The target is a helix-turn-helix transcriptional regulator from Alphaproteobacteria, possibly one domain of a larger protein. The binder is an antibody Fv, with a heavy chain (HC) and a light chain (LC).

Target sequence: MSELERSQQPESGPARNEGDVTLSPRQTECLFWVQEGKSSRDIGVILGVSHRIVERHVFRACQKLGVKTRLQAVIRARTLGIISDPPRSDRRPRYT

Starting design: VH: QVQLQQSDAELVKPGASVKISCKASGYTFTDYGIHWVKQKPEQGLEWIGYIQPDNSVTKYNEKFKGKATLTADKSSSTAYMQLNSLTSEDSAVYFCKMHGGGYWGQGTTLTVSS VL: DIVMTQSQKFMSTSLGNRVSVTCKASQNIYFFLAWFQQKPGQSPKTLIYSASNRHSGVPDRFTGSGSGTDFTLTINNVQSEDLAEYFCQQSYSFPLTFGGGTKLEIK

Predicted complex (target, then binder):
Amino acid sequence: MSELERSQQPESGPARNEGDVTLSPRQTECLFWVQEGKSSRDIGVILGVSHRIVERHVFRACQKLGVKTRLQAVIRARTLGIISDPPRSDRRPRYT
Amino acid sequence: QVQLQQSDAELVKPGASVKISCKASGYTFTDYGIHWVKQKPEQGLEWIGYIQPDNSVTKYNEKFKGKATLTADKSSSTAYMQLNSLTSEDSAVYFCKMHGGGYWGQGTTLTVSS
Amino acid sequence: DIVMTQSQKFMSTSLGNRVSVTCKASQNIYFFLAWFQQKPGQSPKTLIYSASNRHSGVPDRFTGSGSGTDFTLTINNVQSEDLAEYFCQQSYSFPLTFGGGTKLEIK
């Protein structure tokens, strides 16, 4: 099992309505930083995981949200209240 | 099942260097970063930095740049922290920690004494 | 650097009680907050990550709450093994920083 709580969608069941989507905490963290304009490699540095793990979380978040792109996933998650609006000051963590 | 096994306690003289090891088991070593944390007696915890073993990317707390050097050996699933130019202020317990998990090494006590 | 403040250095309680350990960030850290438990002579253990999510194997009597700048670790039905020091840590901005700790004593 992964480090994260194993998040399973209902097995091949009906698509969830928009109010029933549940992302894992790690998927939510990744989308928060996608919203802040960070690449998967940047997010890997911030979260301390390989960028492959980040890409997997973003991919699974897209599947759960019924969208194809990370931008669409952010918009959808924001609409559903899963993540909040980006920081107003826009001073994001820096790698250097 | 995840385990981080750190090297034994060290007693060293000022000006020396030491290299503390952290051997990981029970997970895919390259998937998660290793953090290093300093704890002095009766004091709080300080984050030193981390290393991502997959690509050797590091991030350091500015307070520890020049003091600490983080490396990782994928073939042995072992992370290392070297501390240089040791002074009594470096006497502490040092922990390695797997990122995102609840797994910490047992700690390595460093005593710098003249 | 983001300063994490745990205003209570010591707390004392009785078995079965409910206690709350607080942590305040010097700026908005959203939900990027973890709680750690450190028993005397041991390494820390992760209790809570992302403000409210229990790590695997952590009893459900431990709950995390809060977001933004104000966070709380609540221990319900305190047990004798809960004798420990509790630290918060933010992971929103580098360098990662810890609170000063809260030592819980059990009468």

The site includes a helical stretch from Pro25 to Trp33, which faces mainly the LC, and a helix-loop-helix segment from Val45 to Ile53, which faces mainly the HC. Antibody residues are marked HC or LC and numbered sequentially along each chain, while unmarked residues belong to the target. Every structure here, and every gain, loss or tie, comes from computation rather than measurement. Each step tests a mutation against the working design, the best one so far.

Is LC F31H expected to be affinity-enhancing or affinity-reducing? Expected to be reducing. LC Phe31, in CDR-L1, lies against Thr28, Glu29 and Phe32, and with histidine the model finds no reliable binding arrangement. The smaller, more polar ring probably covers this helix face less well. LC Phe31 stays.

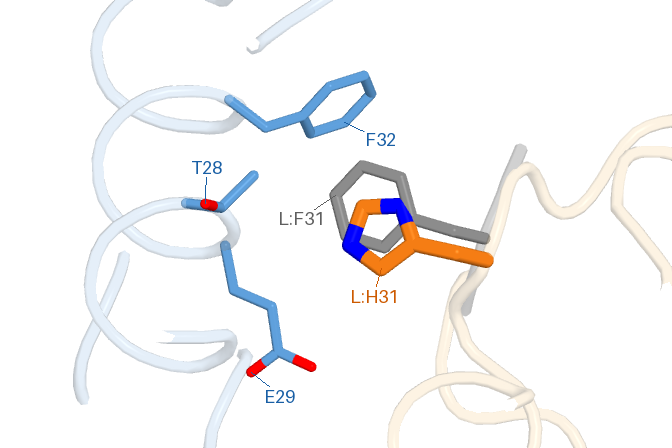
LC F31H beside Thr28, Glu29 and Phe32, with the old side chain in gray, the new one in orange and target residues in blue. Here and below, any dashes link polar atoms that lie close in one sampled model; some don't hold up in repeat predictions, and the text doesn't count them.

Is it true that LC F31L would leave binding to the target unaffected? No, predicted binding drops sharply. Leucine keeps the hydrophobic character, yet the complex is again uncertain. Together with the histidine result, this suggests that the patch formed by Thr28, Glu29 and Phe32 needs a side chain that is both flat and nonpolar. The phenylalanine is retained.

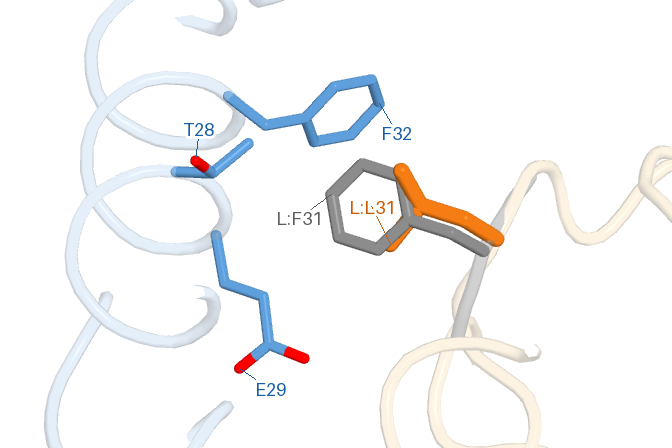
LC F31L with target residues Thr28, Glu29 and Phe32.

Verdict on HC K59R? Predicted to be detrimental. HC Lys59, in CDR-H2, rests against Tyr95 near the target's C-terminus and hydrogen bonds to its backbone. Arginine preserves the charge but yields no dependable model of the complex. Its broader tip may fit poorly, though the contacts do not settle the cause. Lysine stays.

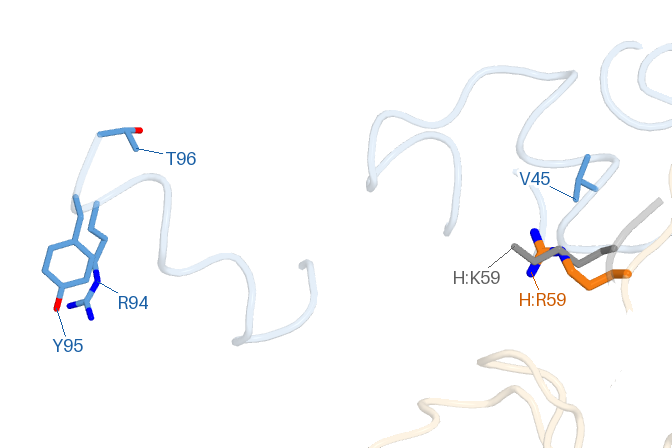
HC K59R with Val45, Arg94, Tyr95 and Thr96.

Does HC D31E make this a better binder? No, a worse one, by prediction. HC Asp31, in CDR-H1, forms a salt bridge with Arg52, touches Ile53 and makes a backbone-to-backbone hydrogen bond with Ser50. Glutamate keeps the contacts with Ile53 and Ser50 but loses the salt bridge, and HC Lys59 also lets go of Tyr95. The extra methylene probably carries the charge out of position, so aspartate remains.

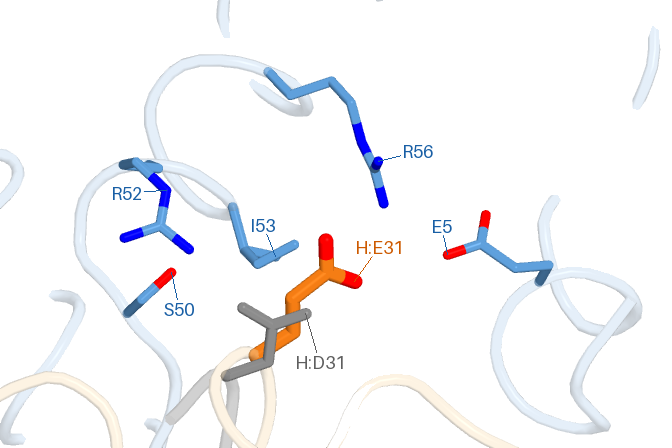
HC D31E with nearby Ser50, Arg52, Ile53 and Arg56.

Is LC Y30R worth making? Probably not, as binding is predicted to fall steeply. LC Tyr30, in CDR-L1, sits against Phe32 and Pro87, both good partners for an aromatic ring. With arginine, the antibody cannot be placed with confidence. A flexible, charged side chain seems a poor match for this nonpolar surface, and the tyrosine is kept.

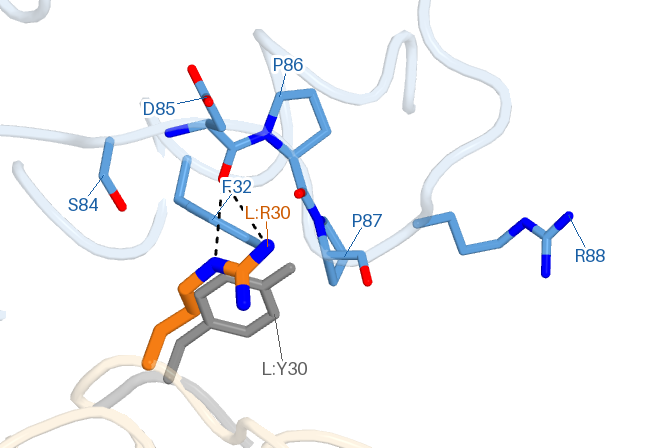
LC Y30R with Phe32 and the stretch from Ser84 to Arg88.

Should HC D31I enhance affinity or reduce it? It is expected to reduce it greatly. Isoleucine might suit neighbouring Ile53, but it cannot pair with Arg52 as aspartate does, and no trustworthy complex emerges. Both replacements of HC Asp31 thus point to the value of a short acidic side chain, which stays in place.

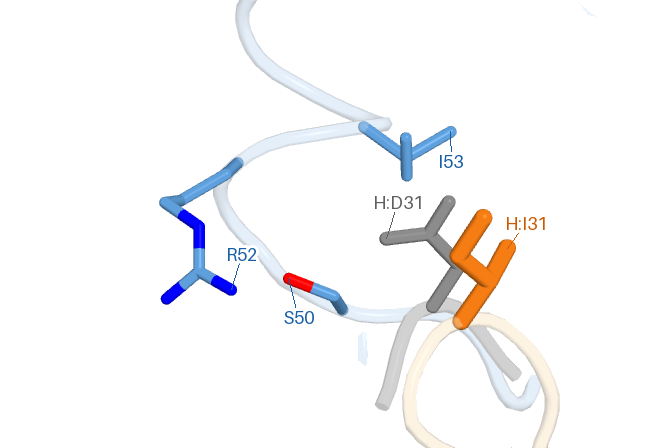
HC D31I beside Ser50, Arg52 and Ile53.

Would HC Q52L leave binding unaffected? No, predicted binding rises substantially. HC Gln52, in CDR-H2, hydrogen bonds to the backbone of Val49. Leucine gives up that bond and instead nestles against Val49 and Ser50. Covering this loop with a nonpolar side chain appears to be worth more than the exchanged polar contact. The gain comes even though HC Lys59 loses its hydrogen bond to Tyr95, so that bond looks dispensable. HC Q52L enters the working design.

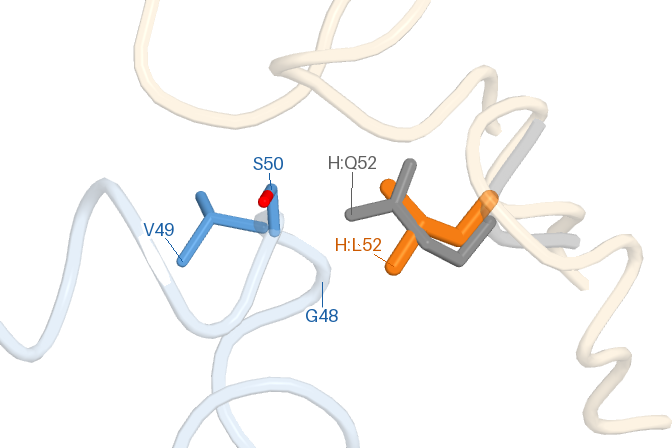
HC Q52L at the loop of Gly48, Val49 and Ser50.

What is the verdict on LC S56N? Neutral, according to the prediction. Position 56 of the LC lies in CDR-L2, and neither serine nor asparagine makes lasting contact with the target. Exchanging small polar residues outside the interface offers little to gain or lose. The working design keeps serine.

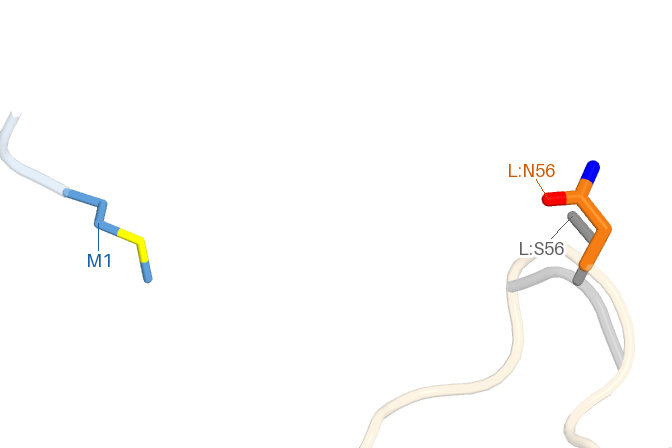
LC S56N shown with the target's Met1.

Does LC N53L improve the binder? No, it is predicted to bind less well. LC Asn53, in CDR-L2, touches Pro25, and leucine does too, so the contacts do not explain the decline. One possibility is that this spot remains partly exposed to water and prefers a polar residue. Asparagine stays.

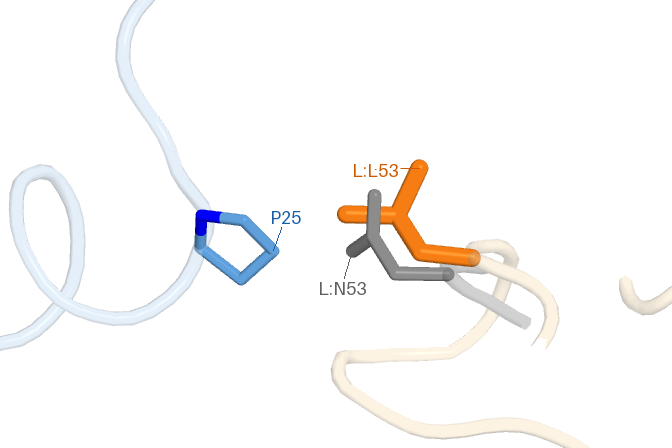
LC N53L next to Pro25.

Is HC G33N worth a try? Probably not, since a large loss of binding is predicted. HC Gly33, in CDR-H1, makes a backbone-to-backbone hydrogen bond with Gly48, a close approach between glycines. With asparagine, the model no longer settles on a convincing complex. There is probably too little room for the added side chain, and glycine is retained.

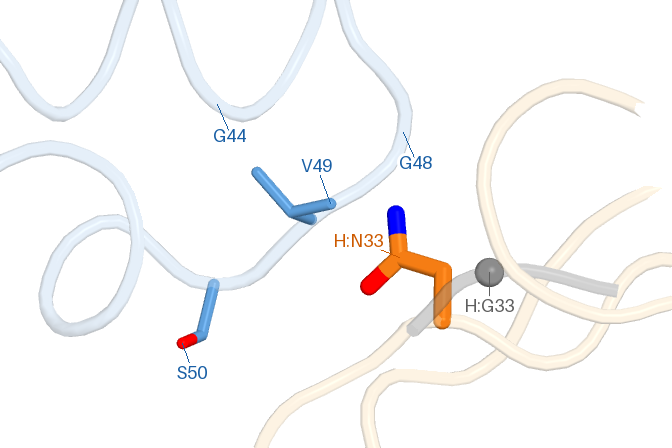
HC G33N with Gly44, Gly48, Val49 and Ser50.

Is LC F32V expected to strengthen or weaken binding? Expected to weaken it severely. LC Phe32, in CDR-L1, lies against the target's Glu29, Phe32 and Trp33, and the valine variant has no well-defined binding mode. Valine is hydrophobic but probably too short to span this aromatic surface. LC Phe32 stays.

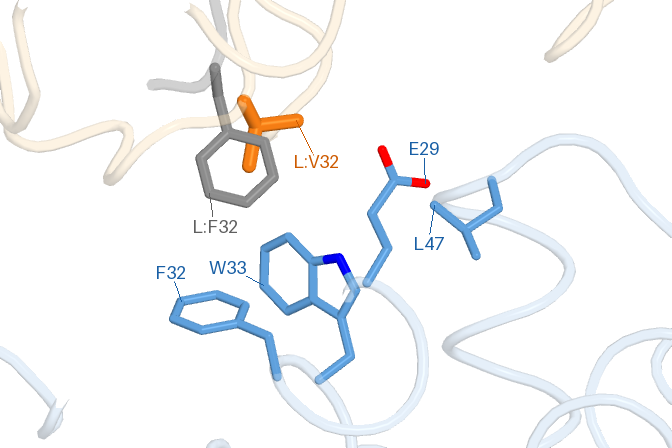
LC F32V with the target's Glu29, Phe32, Trp33 and Leu47.

Is it true that HC H99T would make no difference to binding? No, binding is predicted to rise. In the working design, HC His99 of CDR-H3 hydrogen bonds to the backbone of Leu47 and touches Leu47, Gly48 and Val49. Threonine leaves Leu47, stays against Gly48 and Val49, and hydrogen bonds to the backbone of Gly48. A compact polar residue seems to fit this turn better than the larger ring. HC H99T joins HC Q52L in the working design.

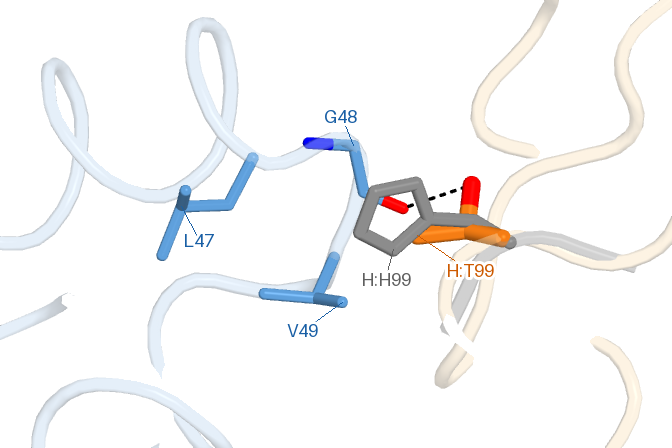
HC H99T beside Leu47, Gly48 and Val49.

Verdict on LC Y49R? Predicted to be neutral. LC Tyr49, a framework residue, leans on Pro25 and Arg26. Arginine keeps those contacts and adds a salt bridge with Glu29, but it also brings positive charge close to Arg26, and the antibody shifts on the target. Attraction and repulsion may roughly cancel. The tyrosine remains.

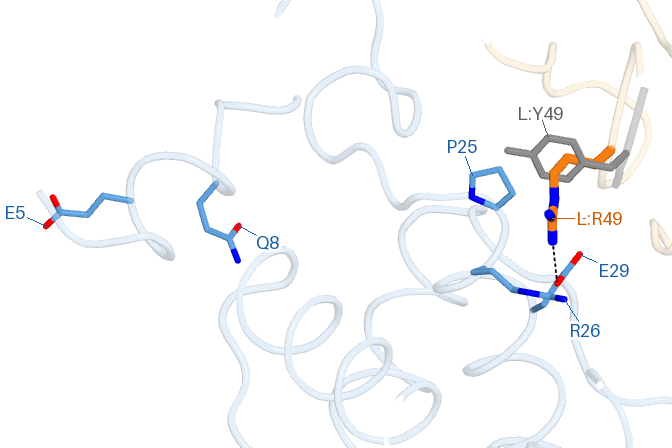
LC Y49R with Pro25, Arg26 and Glu29, along with Glu5 and Gln8.

Does LC H55A make for a better binder? No, predicted binding is about the same. LC His55, in CDR-L2, has no persistent contact with the target, and neither does alanine, so removing the ring apparently costs the interface little. With no gain, histidine is kept.

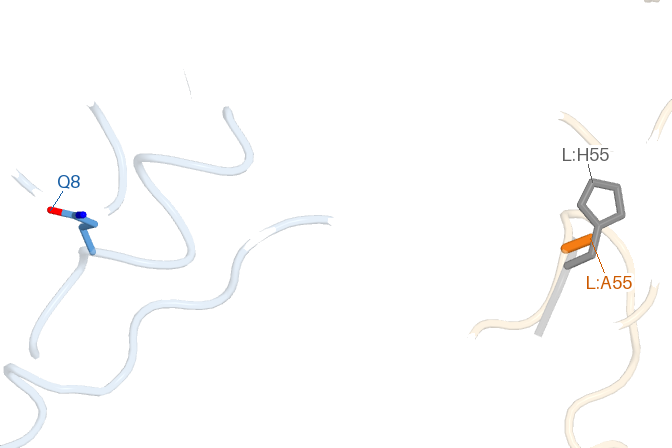
LC H55A shown with the target's Gln8.

Is HC G101P worthwhile? Not for binding, as little change is expected. HC Gly101, in CDR-H3, only grazes Met1 and Arg26, and proline just brushes Arg26. The loop seems to tolerate a stiffer backbone here without profiting from it. Glycine stays.

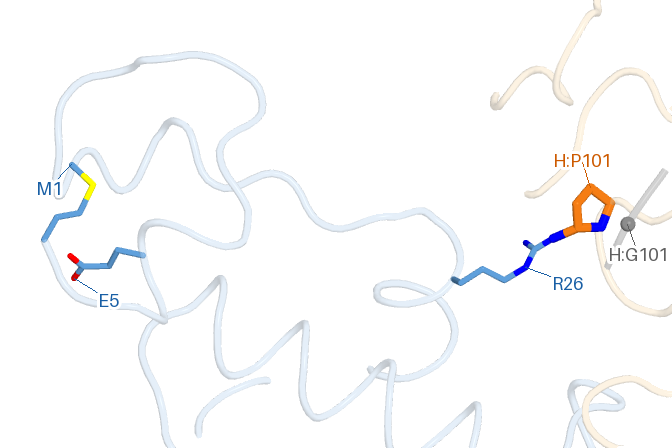
HC G101P with Met1, Glu5 and Arg26.

Is HC T99I expected to enhance or reduce affinity? Expected to reduce it. Isoleucine is branched like threonine but lacks its hydroxyl. It still touches Gly48, but loses the hydrogen bond to that residue's backbone and the contact with Val49. Taken with the histidine comparison, this suggests that the position favors both small size and hydrogen bonding. HC Thr99 is retained.

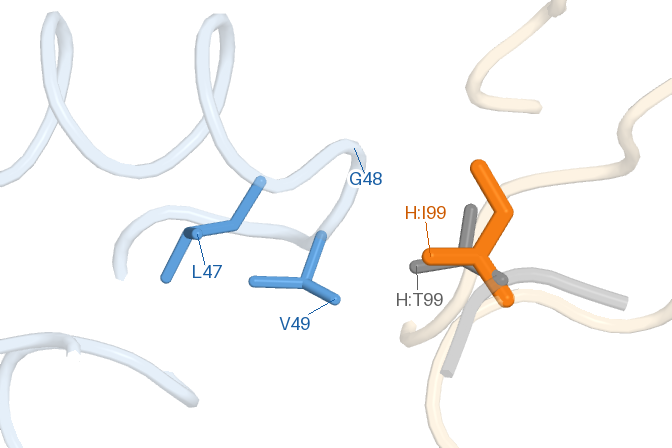
HC T99I against Leu47, Gly48 and Val49.

The best design overall is HC Q52L/H99T with the LC unchanged, and it is predicted to bind far better than the starting design.

Final design: VH: QVQLQQSDAELVKPGASVKISCKASGYTFTDYGIHWVKQKPEQGLEWIGYILPDNSVTKYNEKFKGKATLTADKSSSTAYMQLNSLTSEDSAVYFCKMTGGGYWGQGTTLTVSS VL: DIVMTQSQKFMSTSLGNRVSVTCKASQNIYFFLAWFQQKPGQSPKTLIYSASNRHSGVPDRFTGSGSGTDFTLTINNVQSEDLAEYFCQQSYSFPLTFGGGTKLEIK

Its interface is modelled with confidence. Both mutations face the Gly48 to Ser50 loop, while HC Val2 and HC Tyr27 now touch Leu4, and HC Lys59 rests on Val45.

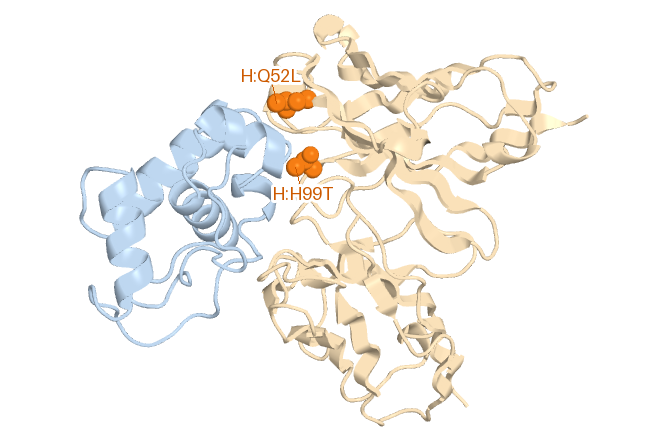
The final complex, with the target in pale blue, the binder in pale orange and the side chains that differ from the start as orange spheres.

For this target, the predictions favor a close fit around the Gly48 to Ser50 loop: glycine at HC 33 for the backbone approach, nonpolar leucine at HC 52 and small, hydrogen-bonding threonine at HC 99. Beside it, Arg52 is best met by the short acid HC Asp31, supported by a salt bridge from HC Asp54, which was not varied. On the helix carrying Phe32 and Trp33, the predictions favor the aromatic rings of LC Tyr30, LC Phe31 and LC Phe32.

They argue against trading those rings for aliphatic or more polar residues, crowding Gly48, or lengthening or removing the acid at HC 31. Arginine at HC 59 and leucine at LC 53 are also disfavored, and the mutations tried at LC 49, LC 55, LC 56 and HC 101 offer no predicted advantage.